# Design review: a nanobody against the thioesterase PaaI

The target was the bacterial hydroxyphenylacetyl-CoA thioesterase PaaI.

Target sequence: MFAADEASQALGIKVLELKPGGALLEMTVSDTMVNGHGIAHGGFVFLLADTAFACACNYPGAVTVAASADITFVSPARIGEVLTARAVERHRYGRSGIYDVTVTCGERLVAEFRGNSRTLR

Starting nanobody, numbered sequentially along the chain: EVQLVESGGGVVQPGGSLRLSCAASGFTFSSNAMYWYRQAAGIERELIASISRDGDTDYVDSVKGRFTISRDNSENTMYLQMNSLRAEDTGLYYCAKLSPRDILNPRNLLENFYWGQGTLVTVSS

Every structure and outcome described here was predicted by computation, and none was checked by experiment.

## 1. Candidate L98T

Grafting L98T onto the starting design loosened its predicted grip on the target. L98, in the binder's CDR3 loop, had rested along a target strand, against V15, L16, E17 and L18. With threonine there, the binder could not be placed reliably. Threonine is shorter and more polar than leucine, so it probably covered this stretch less well. The starting design remained the running best.

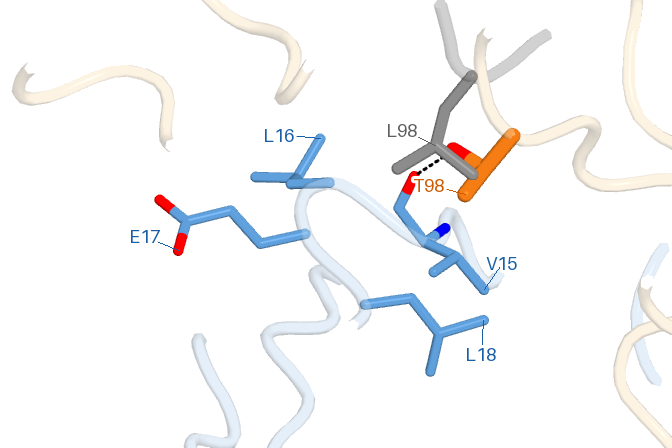
L98T beside target V15, L16, E17 and L18, with the old side chain in gray, the new one in orange and target residues in blue. In every panel, a dashed line is a polar contact in that particular model; the discussion ignores those that don't recur across predictions.

## 2. Candidate S52N

The complex between the target and the S52N variant was predicted to be less tight than with the running best. S52, in CDR2, had only grazed target E17, and the variant had no dependable binding position. There may have been little room for a longer side chain at this edge of the interface. Serine was kept.

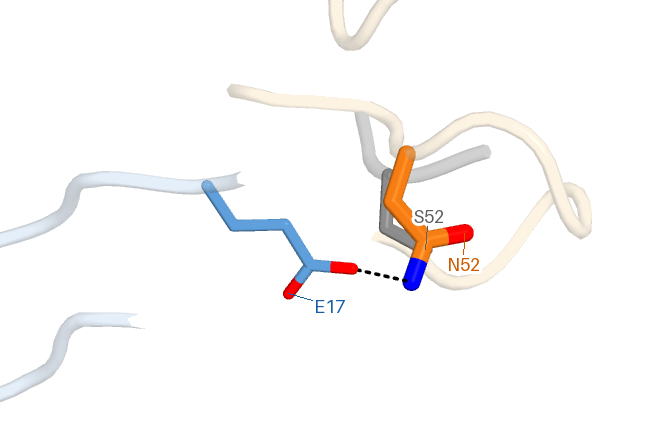
S52N next to target E17.

## 3. Candidate D102P

After D102P, the binder was predicted to hold on to the target more tightly than the running best did. D102, in CDR3, had lain against target Q9 and G12 and formed a salt bridge with K14. Proline kept only the G12 contact, while binder P106 gained one with target D5.

The salt bridge thus appeared dispensable. Proline restricts the backbone and may have steadied a useful loop shape, or removing the charge may have lowered the cost of shedding water. D102P was carried forward.

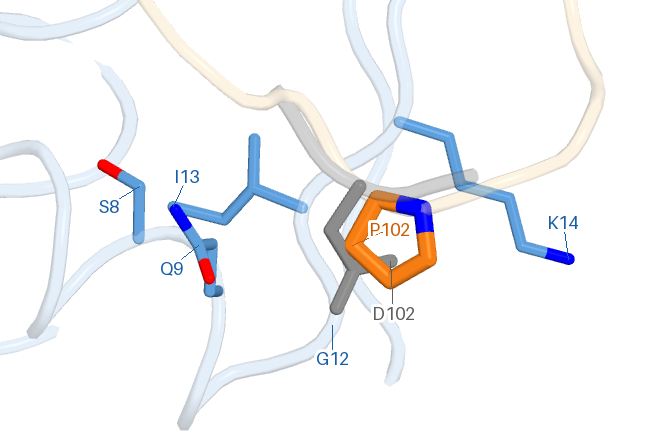
D102P beside the target segment from S8 to K14.

## 4. Candidate R107W

Adding R107W to the running best left its predicted grip about the same. R107, in CDR3, had skimmed target M1, F2, N58 and T64. Tryptophan settled against N58 and hydrogen-bonded to the T64 backbone, but binder P106 lost its contact with target D5. The gains and the loss may have offset each other, and the mutation was not kept.

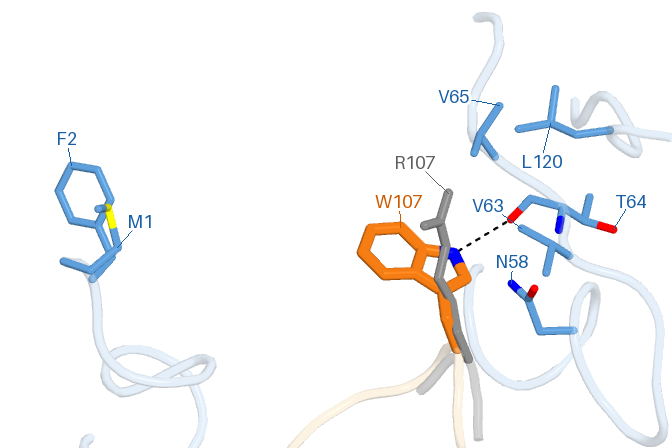
R107W among target residues including M1, F2, N58 and T64.

## 5. Candidate N105L

The N105L variant formed a weaker modelled complex than the running best. N105, in CDR3, had made only glancing contact with target D5, and no clear placement emerged with leucine. A nonpolar side chain may have been a poor neighbor for that acidic residue, though so faint a contact explained little. Asparagine stayed.

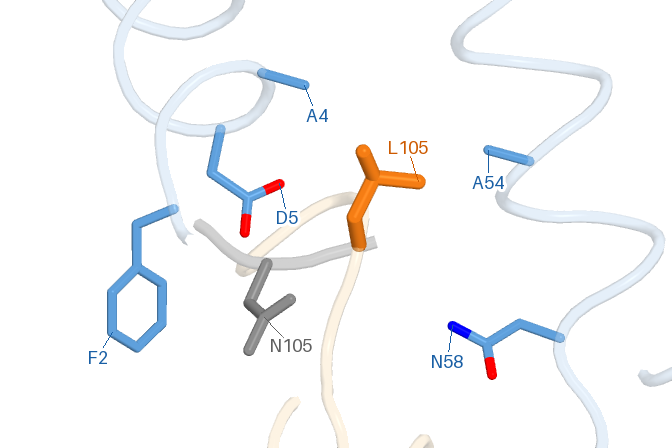
N105L with target F2, A4, D5, A54 and N58.

## 6. Candidate N105R

After N105R, the binder was expected to hold the target far more loosely than the running best did. Arginine could in principle have turned the light touch on target D5 into a salt bridge, but the variant found no convincing position on the target. A nearby opposite charge was not enough in this design, and the contacts did not explain the size of the loss. The candidate was set aside.

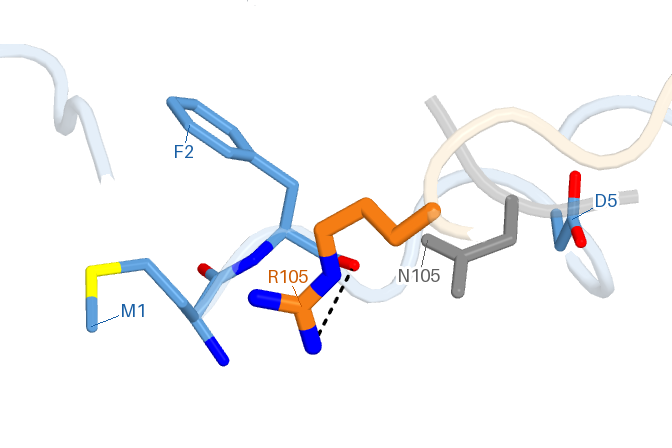
N105R near target M1, F2 and D5.

## 7. Candidate A33F, R53T, P102D and N112S

Grafting A33F, R53T, P102D and N112S onto the running best greatly loosened its predicted grip. A33 in CDR1 had brushed target L16 and E17, and R53 in CDR2 had just reached E17. In CDR3, P102 had sat against target G12, while N112 had no consistent partner.

The variant could not be positioned with confidence. Restoring D102 undid an earlier gain, and phenylalanine may have crowded the target strand, but the loss could not be assigned to any one mutation. All four were dropped.

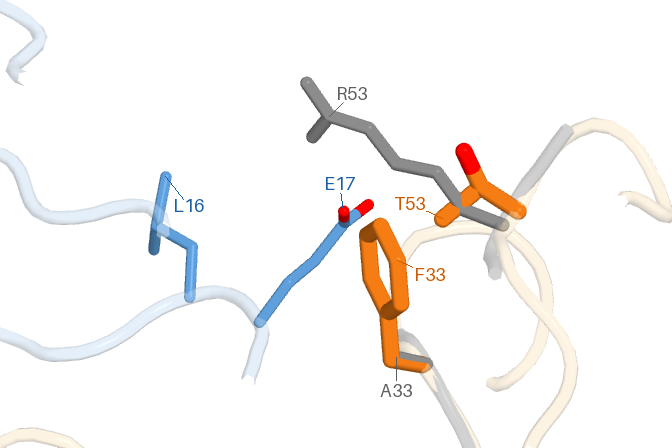
A33F and R53T near target L16 and E17, with the variant laid onto the earlier design's pose.

## 8. Candidate I103Y

The complex with the I103Y variant was computed to be less tight than with the running best. I103, in CDR3, had made a backbone-to-backbone hydrogen bond with target I13 and nestled among I13, V15 and T51. With tyrosine, the binding geometry became uncertain. That largely nonpolar patch probably suited a compact aliphatic side chain better than a long ring tipped with a hydroxyl. Isoleucine was retained.

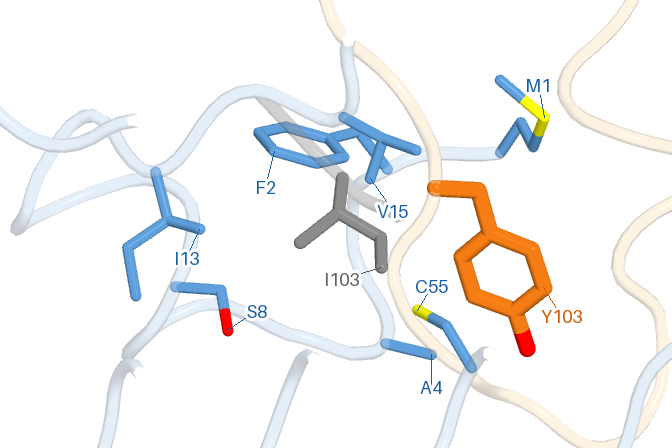
I103Y among target residues including S8, I13, V15 and C55.

## 9. Candidate S52E

After S52E, the binder's predicted hold was far looser than that of the running best. Serine had sat at the fringe of target E17, and the glutamate variant had no reliable placement. Like asparagine, glutamate added bulk, but it also brought a negative charge toward E17. Repulsion on top of crowding would account for the larger loss. The mutation was discarded.

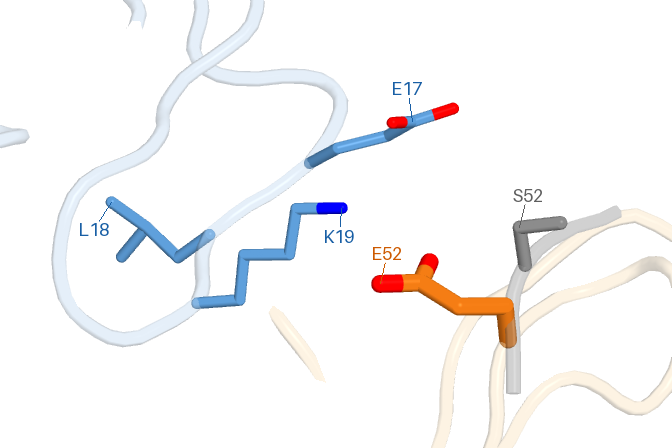
S52E beside target E17, L18 and K19.

## 10. Candidate S50A

Introducing S50A left the running best's modelled grip essentially unchanged. S50, in CDR2, had no lasting contact with the target, and alanine only just reached target L18. Removing the hydroxyl seemed to cost little, and the methyl group added little packing. The running best kept its serine.

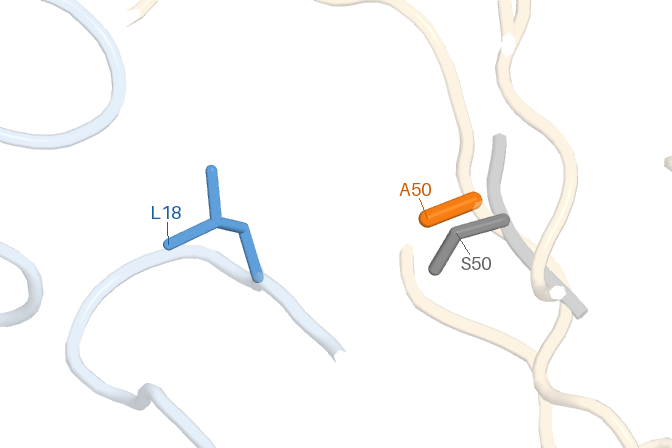
S50A next to target L18.

## 11. Candidate F113G

The F113G variant formed a far weaker predicted complex than the running best. F113, in CDR3, had leaned on target L18 and Y59, and without its ring no well-defined complex emerged. Glycine probably left this hydrophobic surface uncovered and may also have made the loop more flexible. Phenylalanine stayed.

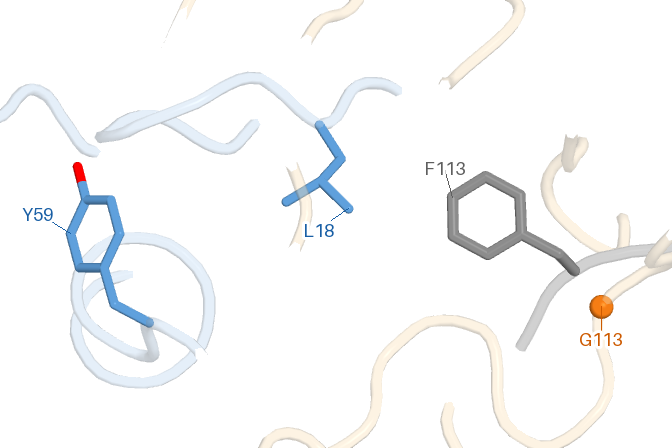
F113G with target L18 and Y59.

## 12. Candidate N112L

After N112L, the binder was predicted to hold the target more tightly than the running best did. N112 had lacked a stable partner, whereas leucine reached target V15. Binder P106 lost its contact with target D5. Leucine plausibly extended the nonpolar cover around V15, a residue also contacted by binder I103, enough to outweigh that loss. N112L joined D102P in the running best.

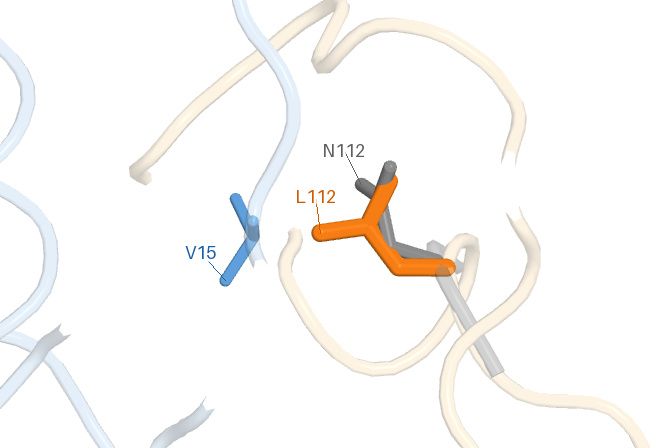
N112L beside target V15.

## 13. Candidate N105R

Grafting N105R onto the running best, which now carried L112, improved its predicted grip. N105 had rested against target D5. In a shifted pose, arginine instead lay against target D50 and A54, forming a salt bridge with D50 and a backbone hydrogen bond to T51.

Elsewhere, binder E44 gained a hydrogen bond to the target G61 backbone, binder D58 a salt bridge with target K19, and binder L98 contact with target L16. Binder Y37 lost its hydrogen bond to target Y59, binder L47 its packing on the same residue, and binder I103 its packing on target I13.

The same mutation had fared far worse in candidate 6, and the two backgrounds differed only by N112L. Leucine may have favored a pose in which arginine could reach target D50. N105R was carried forward.

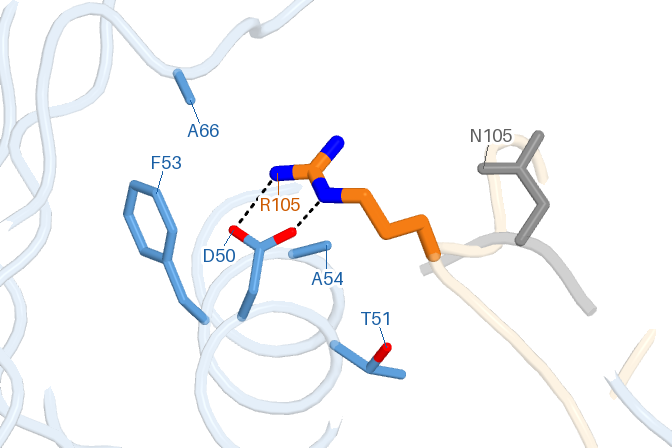
N105R with target D50, T51, F53, A54 and A66, with the old binder laid onto the new pose.

## 14. Candidate Y35W, R53M, R101F and L104N

The complex with the variant carrying Y35W, R53M, R101F and L104N was predicted to be far less tight than with the running best. Y35, in CDR1, had hydrogen-bonded to the target L18 backbone, and binder R53 had formed a salt bridge with target E17. In CDR3, R101 had skimmed target M1, A3 and I13, and L104 had rested on target L11.

No trustworthy placement was found. The mutations removed a hydrogen-bonding hydroxyl, a paired charge and a nonpolar contact at once, so any of them could have contributed. None was kept.

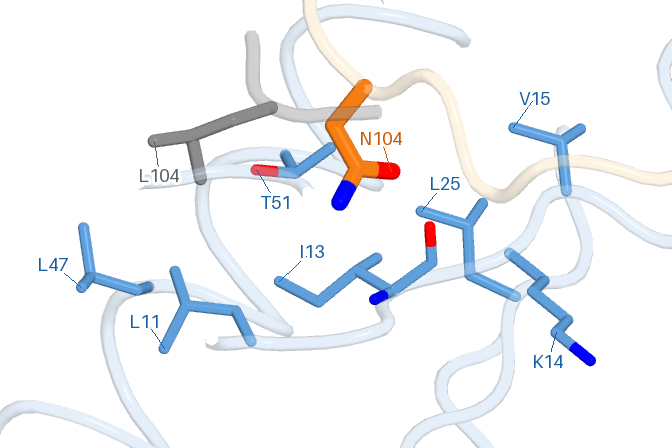
L104N near target residues including L11, I13 and V15, with the variant laid onto the earlier design's pose.

## 15. Candidate P102H

After P102H, the binder's computed hold was far looser than that of the running best. Proline had contacted only target G12, while histidine spread across S8, Q9, G12, I13 and K14, and binder L109 gained contact with target L18. However, hydrogen bonds were lost from binder E44 to target G61, binder I103 to target I13, and binder R105 to target T51.

Accommodating the larger ring probably pulled the binder out of register, so that wider contact came at the expense of well-aligned backbone bonds. The candidate was dropped.

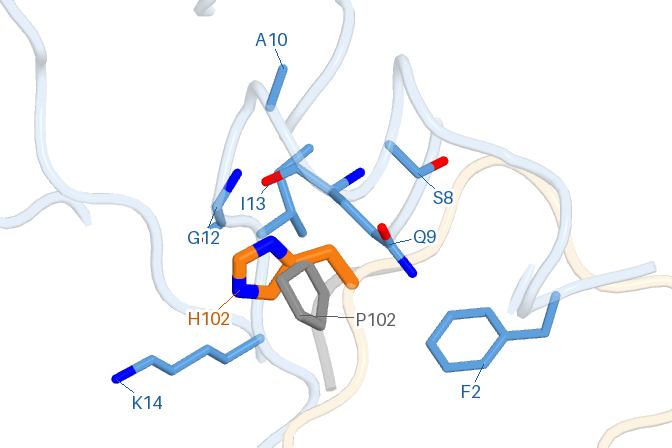
P102H beside target F2 and the segment from S8 to K14.

## 16. Candidate D58H, P102N, P106V and L109F

Grafting D58H, P102N, P106V and L109F onto the running best strengthened its predicted grip. In CDR2, H58 traded the salt bridge with target K19 for packing against K19 and P20. In CDR3, N102 kept proline's contact with target G12 and added hydrogen bonds to the L11 and I13 backbones. V106 gave up proline's contact with target C55 and found no steady replacement. Where L109 had met target C55 and N58, F109 also reached L18, Y59 and P60.

The pose shifted, and binder Y37 and L47 regained target Y59. Binder E44 lost its bond to target G61, and packing was lost between binder L98 and target L18 and between binder R105 and target D50. Binder R53 also came close to the like charge of target R86.

The broader aromatic contact and new backbone bonds were plausible sources of the gain, though this candidate could not separate them. All four mutations were carried forward.

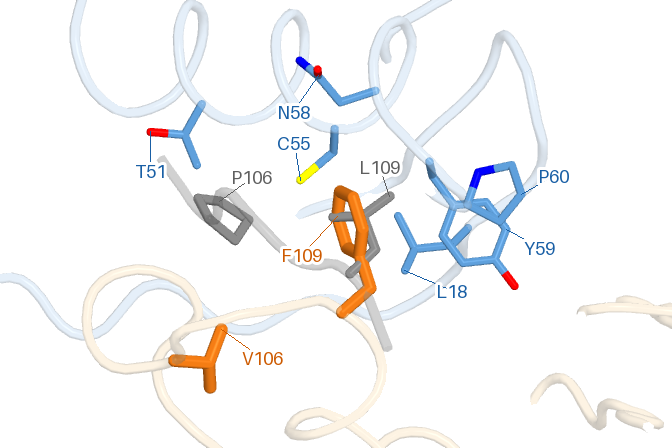
L109F and P106V with target L18, T51, C55, N58, Y59 and P60.

## 17. Candidate F109L

The F109L variant formed a weaker predicted complex than the running best. Phenylalanine had spanned target L18, C55, N58, Y59 and P60, whereas leucine kept only Y59. Binder I103 also lost target C55, and new contacts from binder L112 and F113 to target V15 and L18, respectively, did not compensate.

This single reversal showed that F109 contributed in this background, probably because its ring bridged a surface too wide for leucine. Phenylalanine was retained.

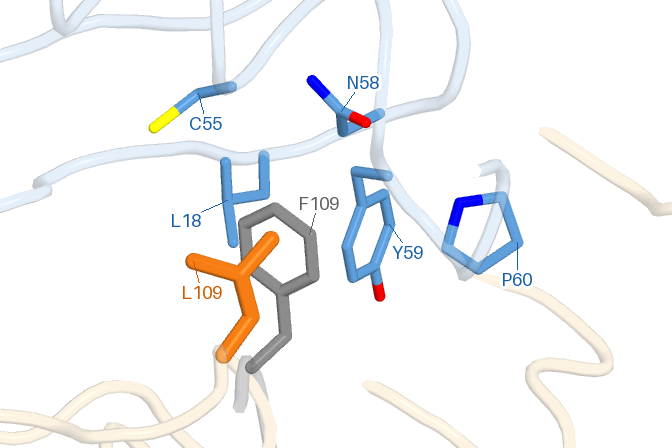
F109L with target L18, C55, N58, Y59 and P60.

## The final design

Candidate 16 was the overall best and was predicted to bind far better than the starting nanobody. It differed from the start by D58H, D102N, N105R, P106V, L109F and N112L.

Final sequence: EVQLVESGGGVVQPGGSLRLSCAASGFTFSSNAMYWYRQAAGIERELIASISRDGDTHYVDSVKGRFTISRDNSENTMYLQMNSLRAEDTGLYYCAKLSPRNILRVRNFLELFYWGQGTLVTVSS

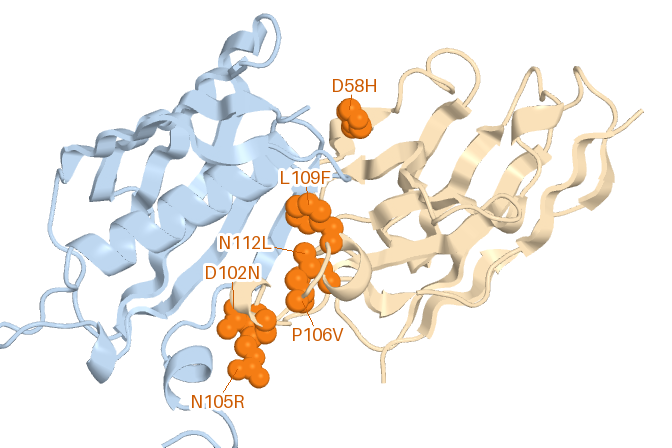
The whole final complex, with the target in pale blue, the binder in pale orange and side chains that differ from the start as orange spheres.

## What PaaI wants from a binder

The predictions favored hydrophobic CDR3 side chains matched in size to each patch. Aliphatic residues suited binder position 98, along the target strand at V15 to E17, and position 103, among target I13, V15, T51 and C55. Phenylalanine suited positions 109 and 113 near target Y59, with F109 linking the strand, the helix and the loop that follows it. Binder L47 and H58 extended the packing around target P20.

The favored polar contacts were largely with the target backbone: binder Y35 to L18, N102 to L11 and I13, and the I103 main chain to I13. Binder Y37 added a hydrogen bond to target Y59, and R53 a salt bridge with target E17. Position 102 did best with proline or asparagine, although asparagine was never tried alone. Binder R105 helped only once L112 was present, so the predictions supported keeping them together, even though neither was among the final design's main contacts.

The predictions disfavored shrinking binder L98, F109 or F113, placing tyrosine at 103 or histidine at 102, and enlarging S52, especially with a negative charge beside target E17. Extra contact alone was a poor guide to predicted affinity, particularly when backbone hydrogen bonds were lost along the way.